Engineer: The target is the Clp protease adaptor ClpS from a Rhodothermales bacterium: MRMEEQIAVAVEVDEAPEEGVALGAPWFVILFNDEIHSFDEVVLQVMKATGCSMRRAASLTLKAHNSGQAGVYSGDIGECVRVQAVLSEIALRTELRG

The starting binder is a nanobody, numbered sequentially: QVQLVESGGGLVQAGGSLRLSCAASRSLSGLLGIGWYRQAPGKQRELVADILLLGLAVYADSVKGRFTIARDNAKNTAYLQMNSLKPEDTAVYYCNALTPDDPGDDLWGQGTQVTVSS

Backbone model:
Amino acid sequence: MRMEEQIAVAVEVDEAPEEGVALGAPWFVILFNDEIHSFDEVVLQVMKATGCSMRRAASLTLKAHNSGQAGVYSGDIGECVRVQAVLSEIALRTELRG
Amino acid sequence: QVQLVESGGGLVQAGGSLRLSCAASRSLSGLLGIGWYRQAPGKQRELVADILLLGLAVYADSVKGRFTIARDNAKNTAYLQMNSLKPEDTAVYYCNALTPDDPGDDLWGQGTQVTVSS
């Protein structure tokens, strides 16, 4: 991410899917760092893709920046494919892992 | 560590305006986000507005169009401009910051009371 301000490493990797709906084998969407998009731009797209809060999306985006990658979503494969498609709308680099 | 001090609360008639300030003891440029939450008696603390490092902001549906959040990195201060206030906006308003230094460490101010009379 292109960062106008200095930010130190802060955020843990994403957790397994939450309760409420039984899920099959978990799949993960991994977001990779890039040096093209601004921090706020990536955060907005992560929010759009995953539905998470701005604070969580910011933490995940910082993780990808500082660690090279971050798991931003987990769930069934169909949900992960949808999340990946939304992240790809602005050409963010991602990977599915099952 | 970062200390946050809220100010600007008070008593105001419905339809009035207030501006809350949140002064940080450390540069705001070192914060991932800074925002405002509120808690009315007997209710859970709820997000009012939040603003990111480069200015992306989000608002609760109940305040959209009436409240504006801003950050002034030169003054290490975040502001919440509250217009068209309603009695249901009555609450203690808390400033909160997310720092990158400790991912589990949310930082809260002591709160400032806002009371909107009908």
């Amino acid at each position: 991410m292109r960062m106008e301000e200095q930010i130190a490493v802060a955020v843990e990797v994403d957790e397994a899917p939450e309760e409420g709906v039984a899920l099959g084998a978990p799949w993960f969407v991994i977001l990779f760092n890039d040096e093209i998009h601004s921090f706020d731009e990536v955060v907005l797209q992560v929010m759009k893709a995953t539905g998470c809060s701005m604070r969580r999306a910011a933490s995940l985006t910082l993780k990808a920046h500082n660690s090279g990658q971050a798991g931003v979503y987990s769930g069934d494969i169909g949900e992960c494919v949808r999340v990946q498609a939304v992240l790809s709308e602005i050409a963010l680099r991602t990977e599915l892992r099952g | 560590q970062v200390q946050l001090v809220e100010s600007g609360g008070g008593l105001v008639q419905a339809g009035g305006s207030l501006r809350l300030s949140c002064a940080a003891s450390r540069s705001l440029s070192g914060l991932l986000g800074i925002g405002w939450y509120r808690q009315a008696p007997g209710k859970q603390r709820e997000l009012v507005a939040d603003i990111l490092l480069l200015g992306l902001a989000v608002y609760a549906d109940s305040v959209k169009g009436r409240f504006t959040i801003a950050r002034d990195n030169a003054k290490n201060t975040a502001y919440l401009q509250m217009n068209s206030l309603k009695p249901e906006d009555t609450a203690v308003y808390y400033c909160n910051a997310l720092t990158p230094d400790d991912p589990g460490d949310d930082l809260w101010g002591q709160g400032t009371q806002v009371t909107v009379s009908s």

Where does it sit?

Analyst: Against a largely helical face. Binder Leu32 in CDR1 touches target Ile7, Phe39 and Leu62. CDR2 leucines cover target Asp40, Val43, Leu44 and Met54, while binder Asp50 forms a salt bridge with target Arg55. All structures and binding changes here are predictions, not measurements.

Engineer: What's the binding outcome of p.Ile34Thr/p.Thr99Ser?

Analyst: A predicted improvement, making this the baseline. Thr34 in CDR1 grazes target Arg55, as isoleucine does, and Ser99 in CDR3 newly brushes target Leu62. The pose shifts: binder Leu98 reaches target Ala58 and binder Asp106 pairs with Arg55, though binder Asn96 loses its backbone hydrogen bond there. Neither mutation can be credited alone.

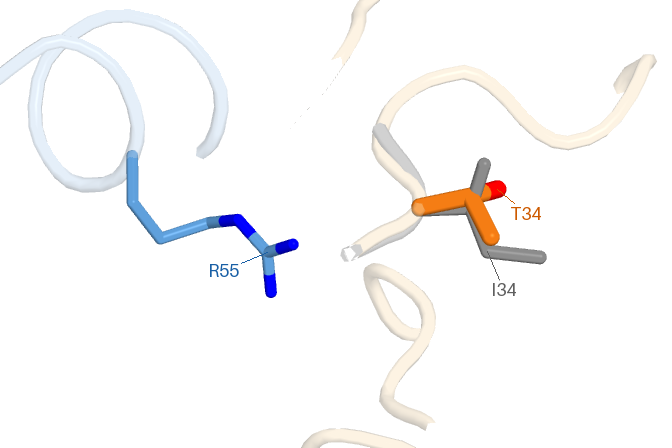
The p.Ile34Thr site by target Arg55, with the old side chain gray, the new one orange and target residues blue. Each close-up shows one of several predicted models, with close polar atoms joined by dashes; only those that persist from model to model count as bonds in the text.

Engineer: Does p.Leu54Met/p.Ala57Thr in CDR2 bind more tightly or more loosely than the baseline?

Analyst: More loosely, in the prediction. Binder residue 54 keeps its hold on target Asp40 but leaves Glu5. Thr57 loses alanine's backbone hydrogen bonds to target Val11 and Val13, and the pose moves. Either mutation could be responsible.

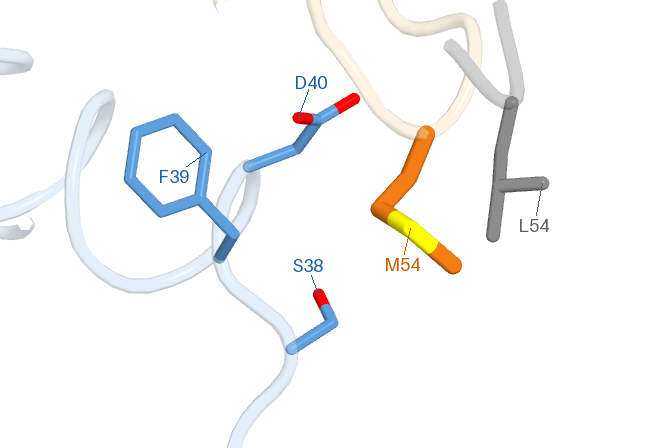
The p.Leu54Met site by target Ser38, Phe39 and Asp40.

Engineer: Can I order p.Ala57Thr alone without losing binding?

Analyst: No, predicted binding drops. The same backbone bonds vanish, and binder Leu56 and Val58 again leave target Met54. Threonine alone suffices for a loss, perhaps because its branched side chain hinders close backbone pairing.

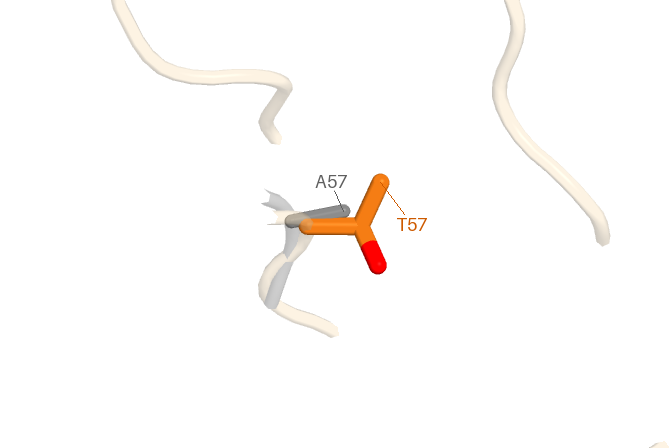
The p.Ala57Thr site, with no target residue close enough to draw.

Engineer: Is p.Pro100Tyr in CDR3 favourable?

Analyst: No, it's predicted to be unfavourable. Proline's backbone hydrogen bond to target Asn66 disappears, tyrosine only skims target Leu62, and the pose shifts. The large ring may be hard to accommodate.

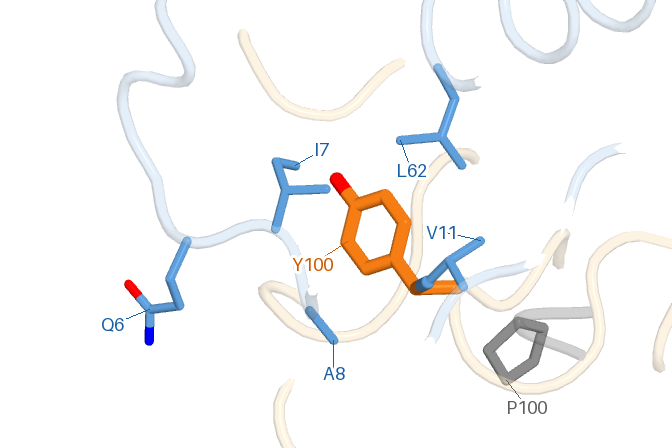
The p.Pro100Tyr site by target Ile7, Val11 and Leu62.

Engineer: Which direction does binding move with p.Gly30Phe/p.Asp106His?

Analyst: Downward, as modelled. CDR1 residue 30 makes no lasting contact either way. In CDR3, histidine trades aspartate's salt bridge with target Arg55 for a faint touch. Losing the charge is a plausible cause, but neither mutation is isolated.

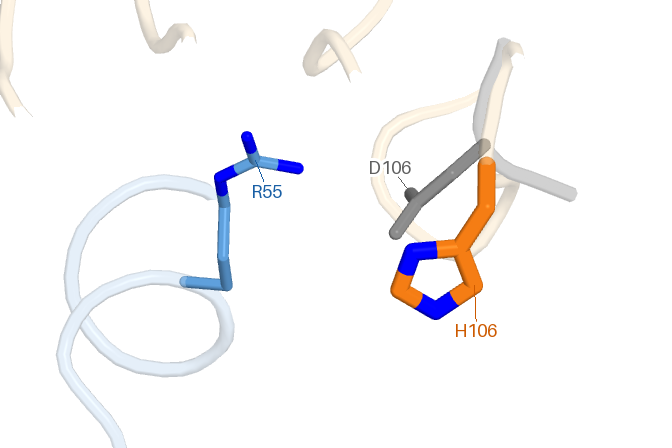
The p.Asp106His site by target Arg55.

Engineer: Is binding gained or reduced with p.Val58Thr?

Analyst: Reduced, by the prediction. This CDR2 valine rests against target Val13, Glu15 and Met54, and threonine keeps only Met54. Their shapes are similar, so the hydroxyl probably suits this mostly greasy spot less than a methyl does.

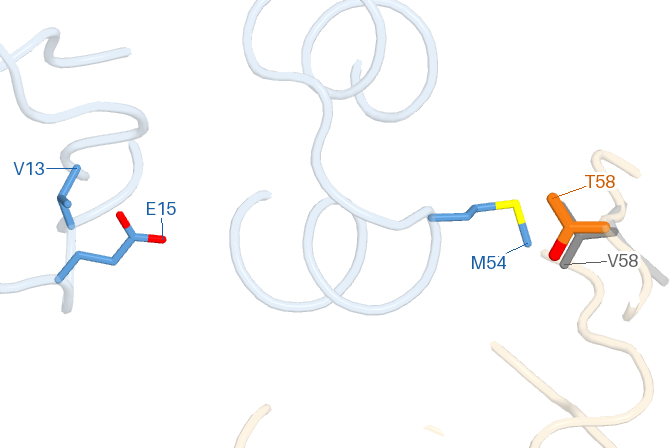
The p.Val58Thr site by target Val13, Glu15 and Met54.

Engineer: What does p.Leu54Phe do to binding?

Analyst: No meaningful shift is predicted, so the baseline stays. Phenylalanine keeps leucine's contacts with target Glu5 and Asp40, including the backbone hydrogen bond, and adds Arg2, Glu4, Ser38 and Phe39. Touching more residues doesn't necessarily help.

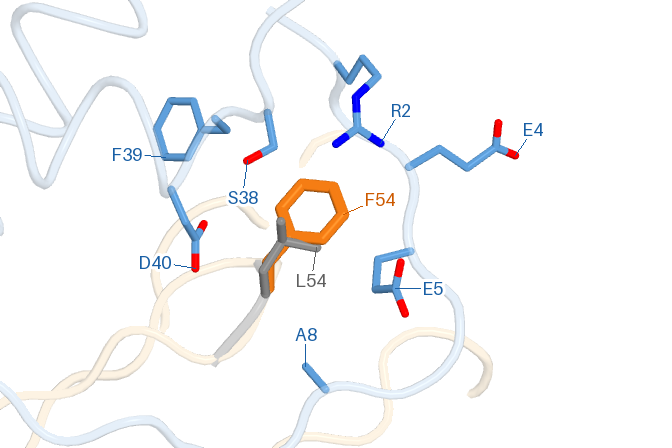
The p.Leu54Phe site by target Arg2, Glu4, Glu5, Ser38, Phe39 and Asp40.

Engineer: Is p.Leu56Pro tighter or looser?

Analyst: Tighter in the model, and it joins the baseline. Proline still lies against target Asp40 and Leu44 but gives up Val13 and Met54, and binder residues 55 and 56 lose their backbone bonds to Asp40. Elsewhere, binder Gly33 gains a backbone bond to target Arg55, and binder Pro103 meets target Lys63. Proline may steady the CDR2 turn enough to outweigh the losses.

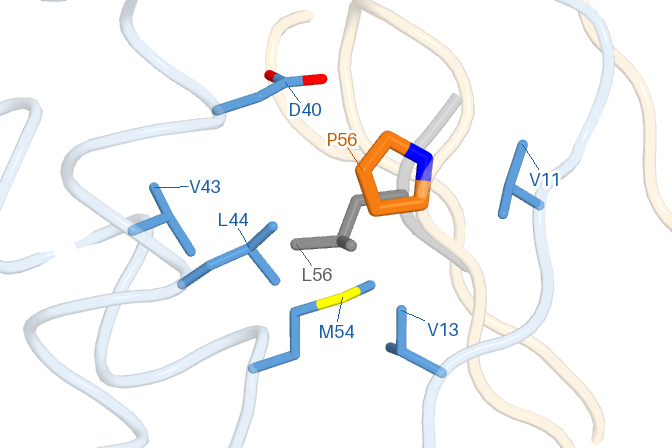
The p.Leu56Pro site by target Val13, Asp40, Leu44 and Met54.

Engineer: Can I add p.Ala57Thr to this baseline without losing binding?

Analyst: No, a large drop is predicted. Alanine touches target Ala10 and pairs its backbone with Val11 and Val13, whereas threonine merely brushes target Met54. Binder Ile51 also leaves Ala10. Threonine again seems to dislodge the target's N-terminal stretch.

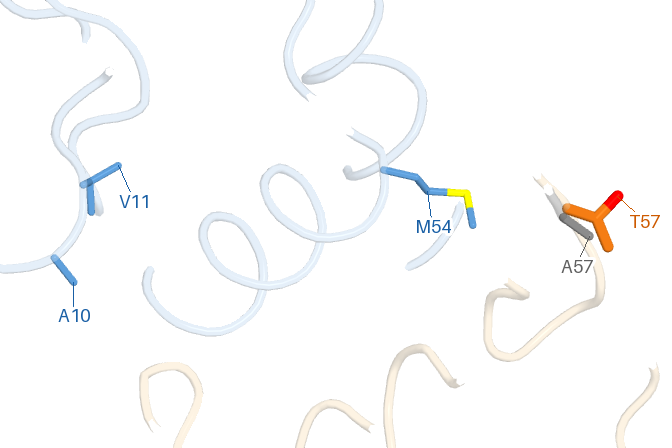
The p.Ala57Thr site by target Ala10, Val11 and Met54.

Engineer: Is p.Asp50Tyr a favourable change?

Analyst: No, it's computed to be strongly unfavourable. This CDR2 aspartate touches target Met54 and pairs with Arg55, while the mutant has no reliable pose. Tyrosine removes the charge and adds bulk, and either could matter.

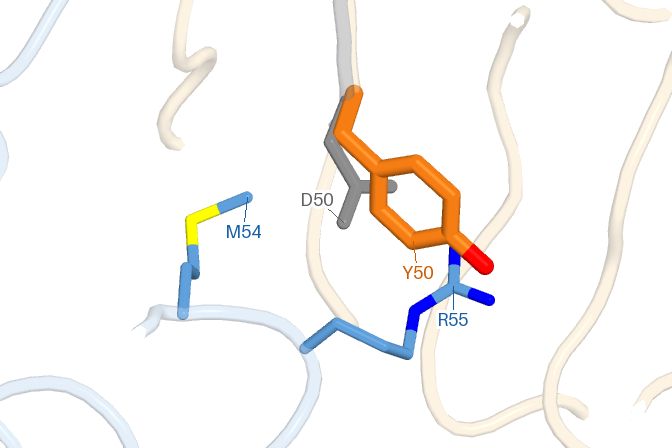
The p.Asp50Tyr site by target Met54 and Arg55, overlaid on the baseline pose.

Engineer: Which way does binding go with p.Asp101Tyr?

Analyst: Nowhere; the prediction stays flat, and the baseline stands. Both side chains only graze target Asn66, suggesting that this CDR3 position is peripheral.

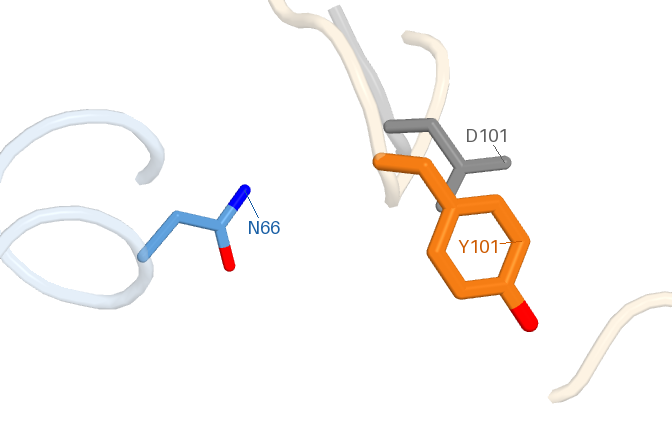
The p.Asp101Tyr site by target Asn66.

Engineer: Does p.Gly55Leu gain or lose binding?

Analyst: It loses heavily in the prediction. This CDR2 glycine forms a backbone hydrogen bond with target Val11's backbone. With leucine, no dependable pose emerges, possibly because a side chain has no room.

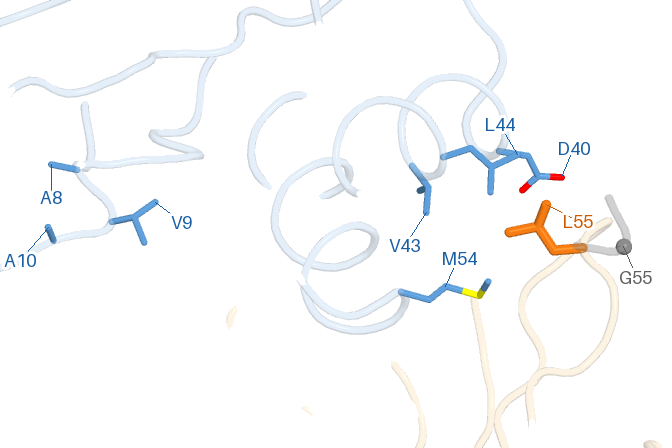
The p.Gly55Leu site by target Ala10, Asp40, Val43, Leu44 and Met54.

Engineer: And the outcome of p.Gly55Asp?

Analyst: A large predicted reduction, again without a trustworthy pose. Greasy and charged replacements both fare badly, suggesting that glycine's tiny size or backbone freedom is what counts.

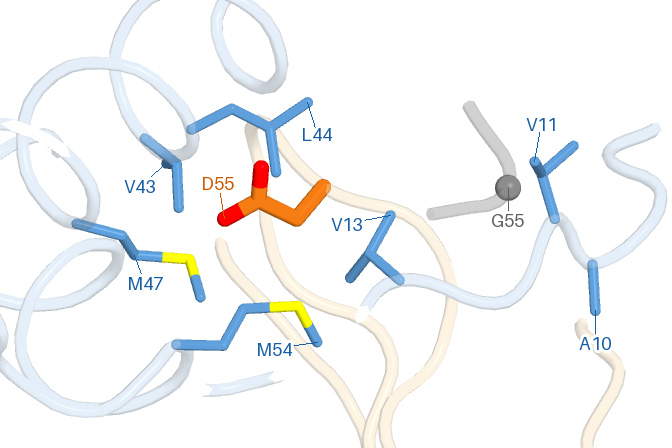
The p.Gly55Asp site by target Val11, Val43, Leu44 and Met54, overlaid on the baseline pose.

Engineer: With Pro56 present, does p.Leu54Phe bind more tightly or more loosely?

Analyst: More loosely, as computed. The ring retains target Glu5 and Asp40, backbone bond included, and adds Glu4 and Ser38. Those contacts don't explain the loss, but a previously neutral mutation evidently depends on its background.

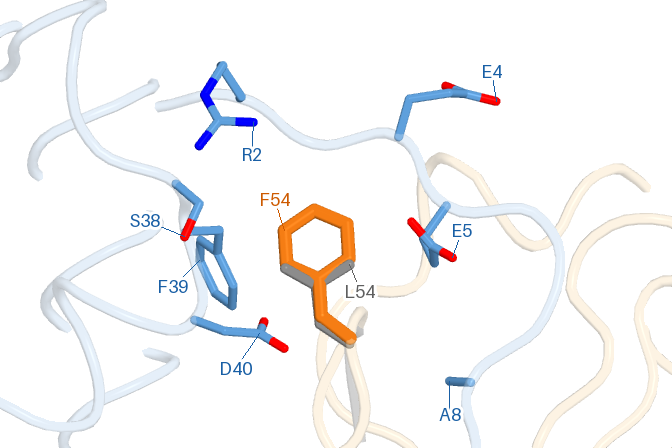
The p.Leu54Phe site by target Glu4, Glu5, Ser38 and Asp40.

Engineer: Can I order p.Leu32Asp and keep binding?

Analyst: No, predicted binding falls sharply, and the pose becomes uncertain. Leucine nestles among target Met3, Phe39 and Leu62. Burying a charge in that hydrophobic patch is probably costly.

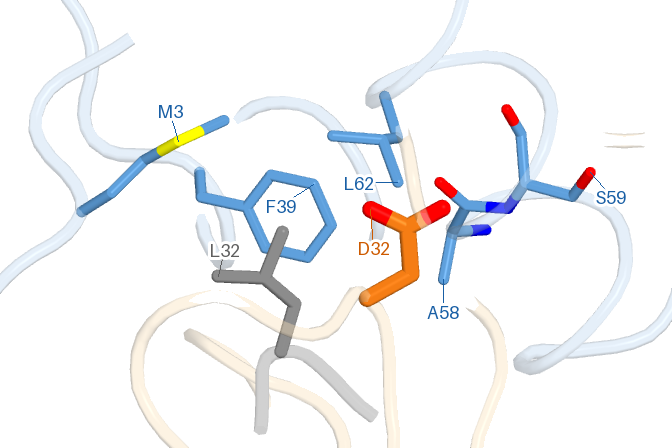
The p.Leu32Asp site by target Met3, Phe39 and Leu62, overlaid on the baseline pose.

Engineer: Is p.Gly33Ile in CDR1 favourable?

Analyst: Yes, it's predicted to be favourable and enters the baseline. Glycine offers a backbone hydrogen bond to target Arg55. Isoleucine instead presses against target Met54, Arg55 and Ala58, while binder Asp50 comes off Met54. The side chain seems to fill available space along the helix.

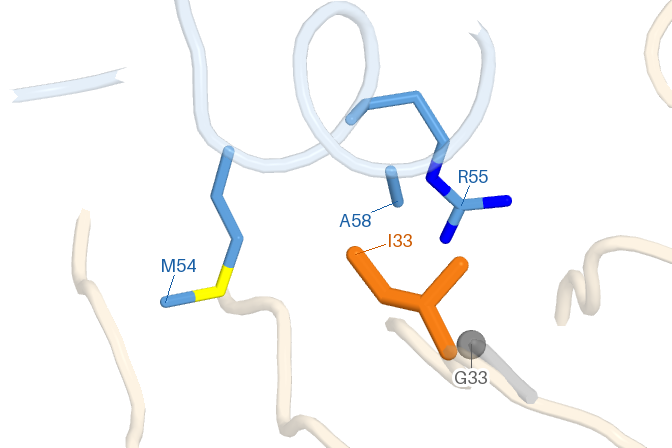
The p.Gly33Ile site by target Met54, Arg55 and Ala58.

Engineer: Where does binding move with p.Pro100Leu?

Analyst: It stays level in the model, so proline remains. Proline now only skims target Leu62 and Asn66, and leucine does likewise, also brushing His65. Unlike the earlier tyrosine mutant, this one has no hydrogen bond to forfeit, which may explain the tolerance.

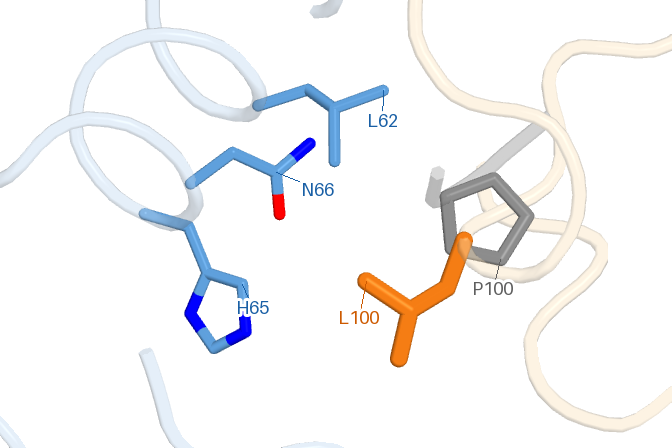
The p.Pro100Leu site by target Leu62, His65 and Asn66.

Engineer: Is binding gained or reduced with p.Thr34Val?

Analyst: Gained, in the prediction, and valine is kept. Both residues just graze target Arg55, so contacts don't explain it. Swapping hydroxyl for methyl might improve the nanobody's own packing.

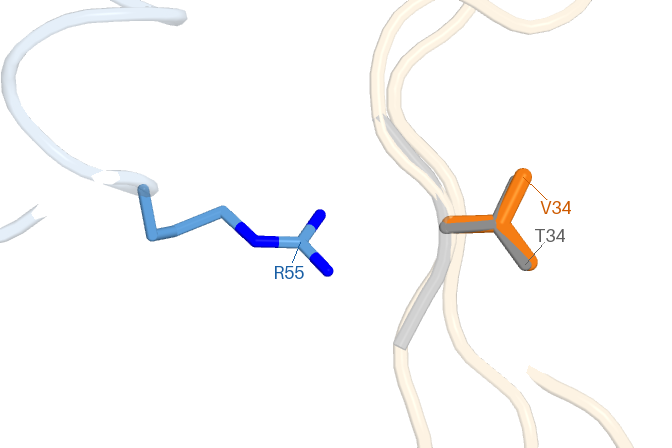
The p.Thr34Val site by target Arg55.

Engineer: Which design is best overall?

Analyst: That one, carrying p.Gly33Ile/p.Ile34Val/p.Leu56Pro/p.Thr99Ser relative to the start. Its predicted binding is far better, with a confidently modelled interface: QVQLVESGGGLVQAGGSLRLSCAASRSLSGLLIVGWYRQAPGKQRELVADILLLGPAVYADSVKGRFTIARDNAKNTAYLQMNSLKPEDTAVYYCNALSPDDPGDDLWGQGTQVTVSS

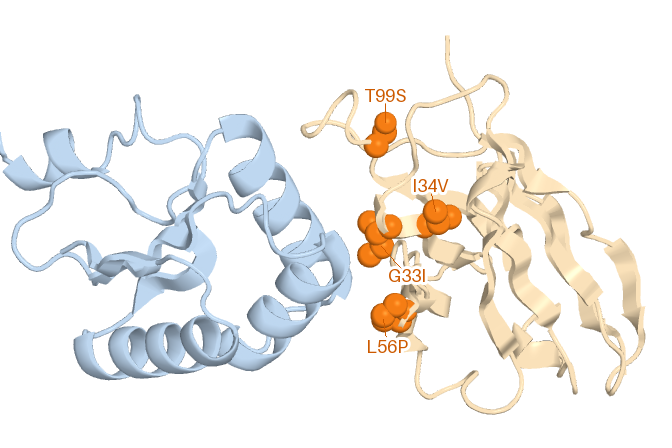
The whole final complex, with the target pale blue, the binder pale orange and side chains that differ from the start as orange spheres.

Engineer: What does this target want from a binder?

Analyst: The predictions favour hydrophobic cover for its helices: binder Leu32 on target Phe39 and Leu62, Ile33 on Met54, Arg55 and Ala58, and Leu98 on Ala58 and Leu62. In CDR2, Leu52, Pro56 and Val58 together cover target Val43, Leu44 and Met54. Polar anchors complete the interface, with binder Asp50 and Asn96 holding target Arg55, and binder Leu53 and Leu54 making backbone hydrogen bonds to target Asp40.

They also favour glycine at binder position 55, alanine at 57 and valine at 34. They weigh against a charge at 32, tyrosine at 50 or 100, threonine at 57 or 58, and phenylalanine at 54 alongside Pro56.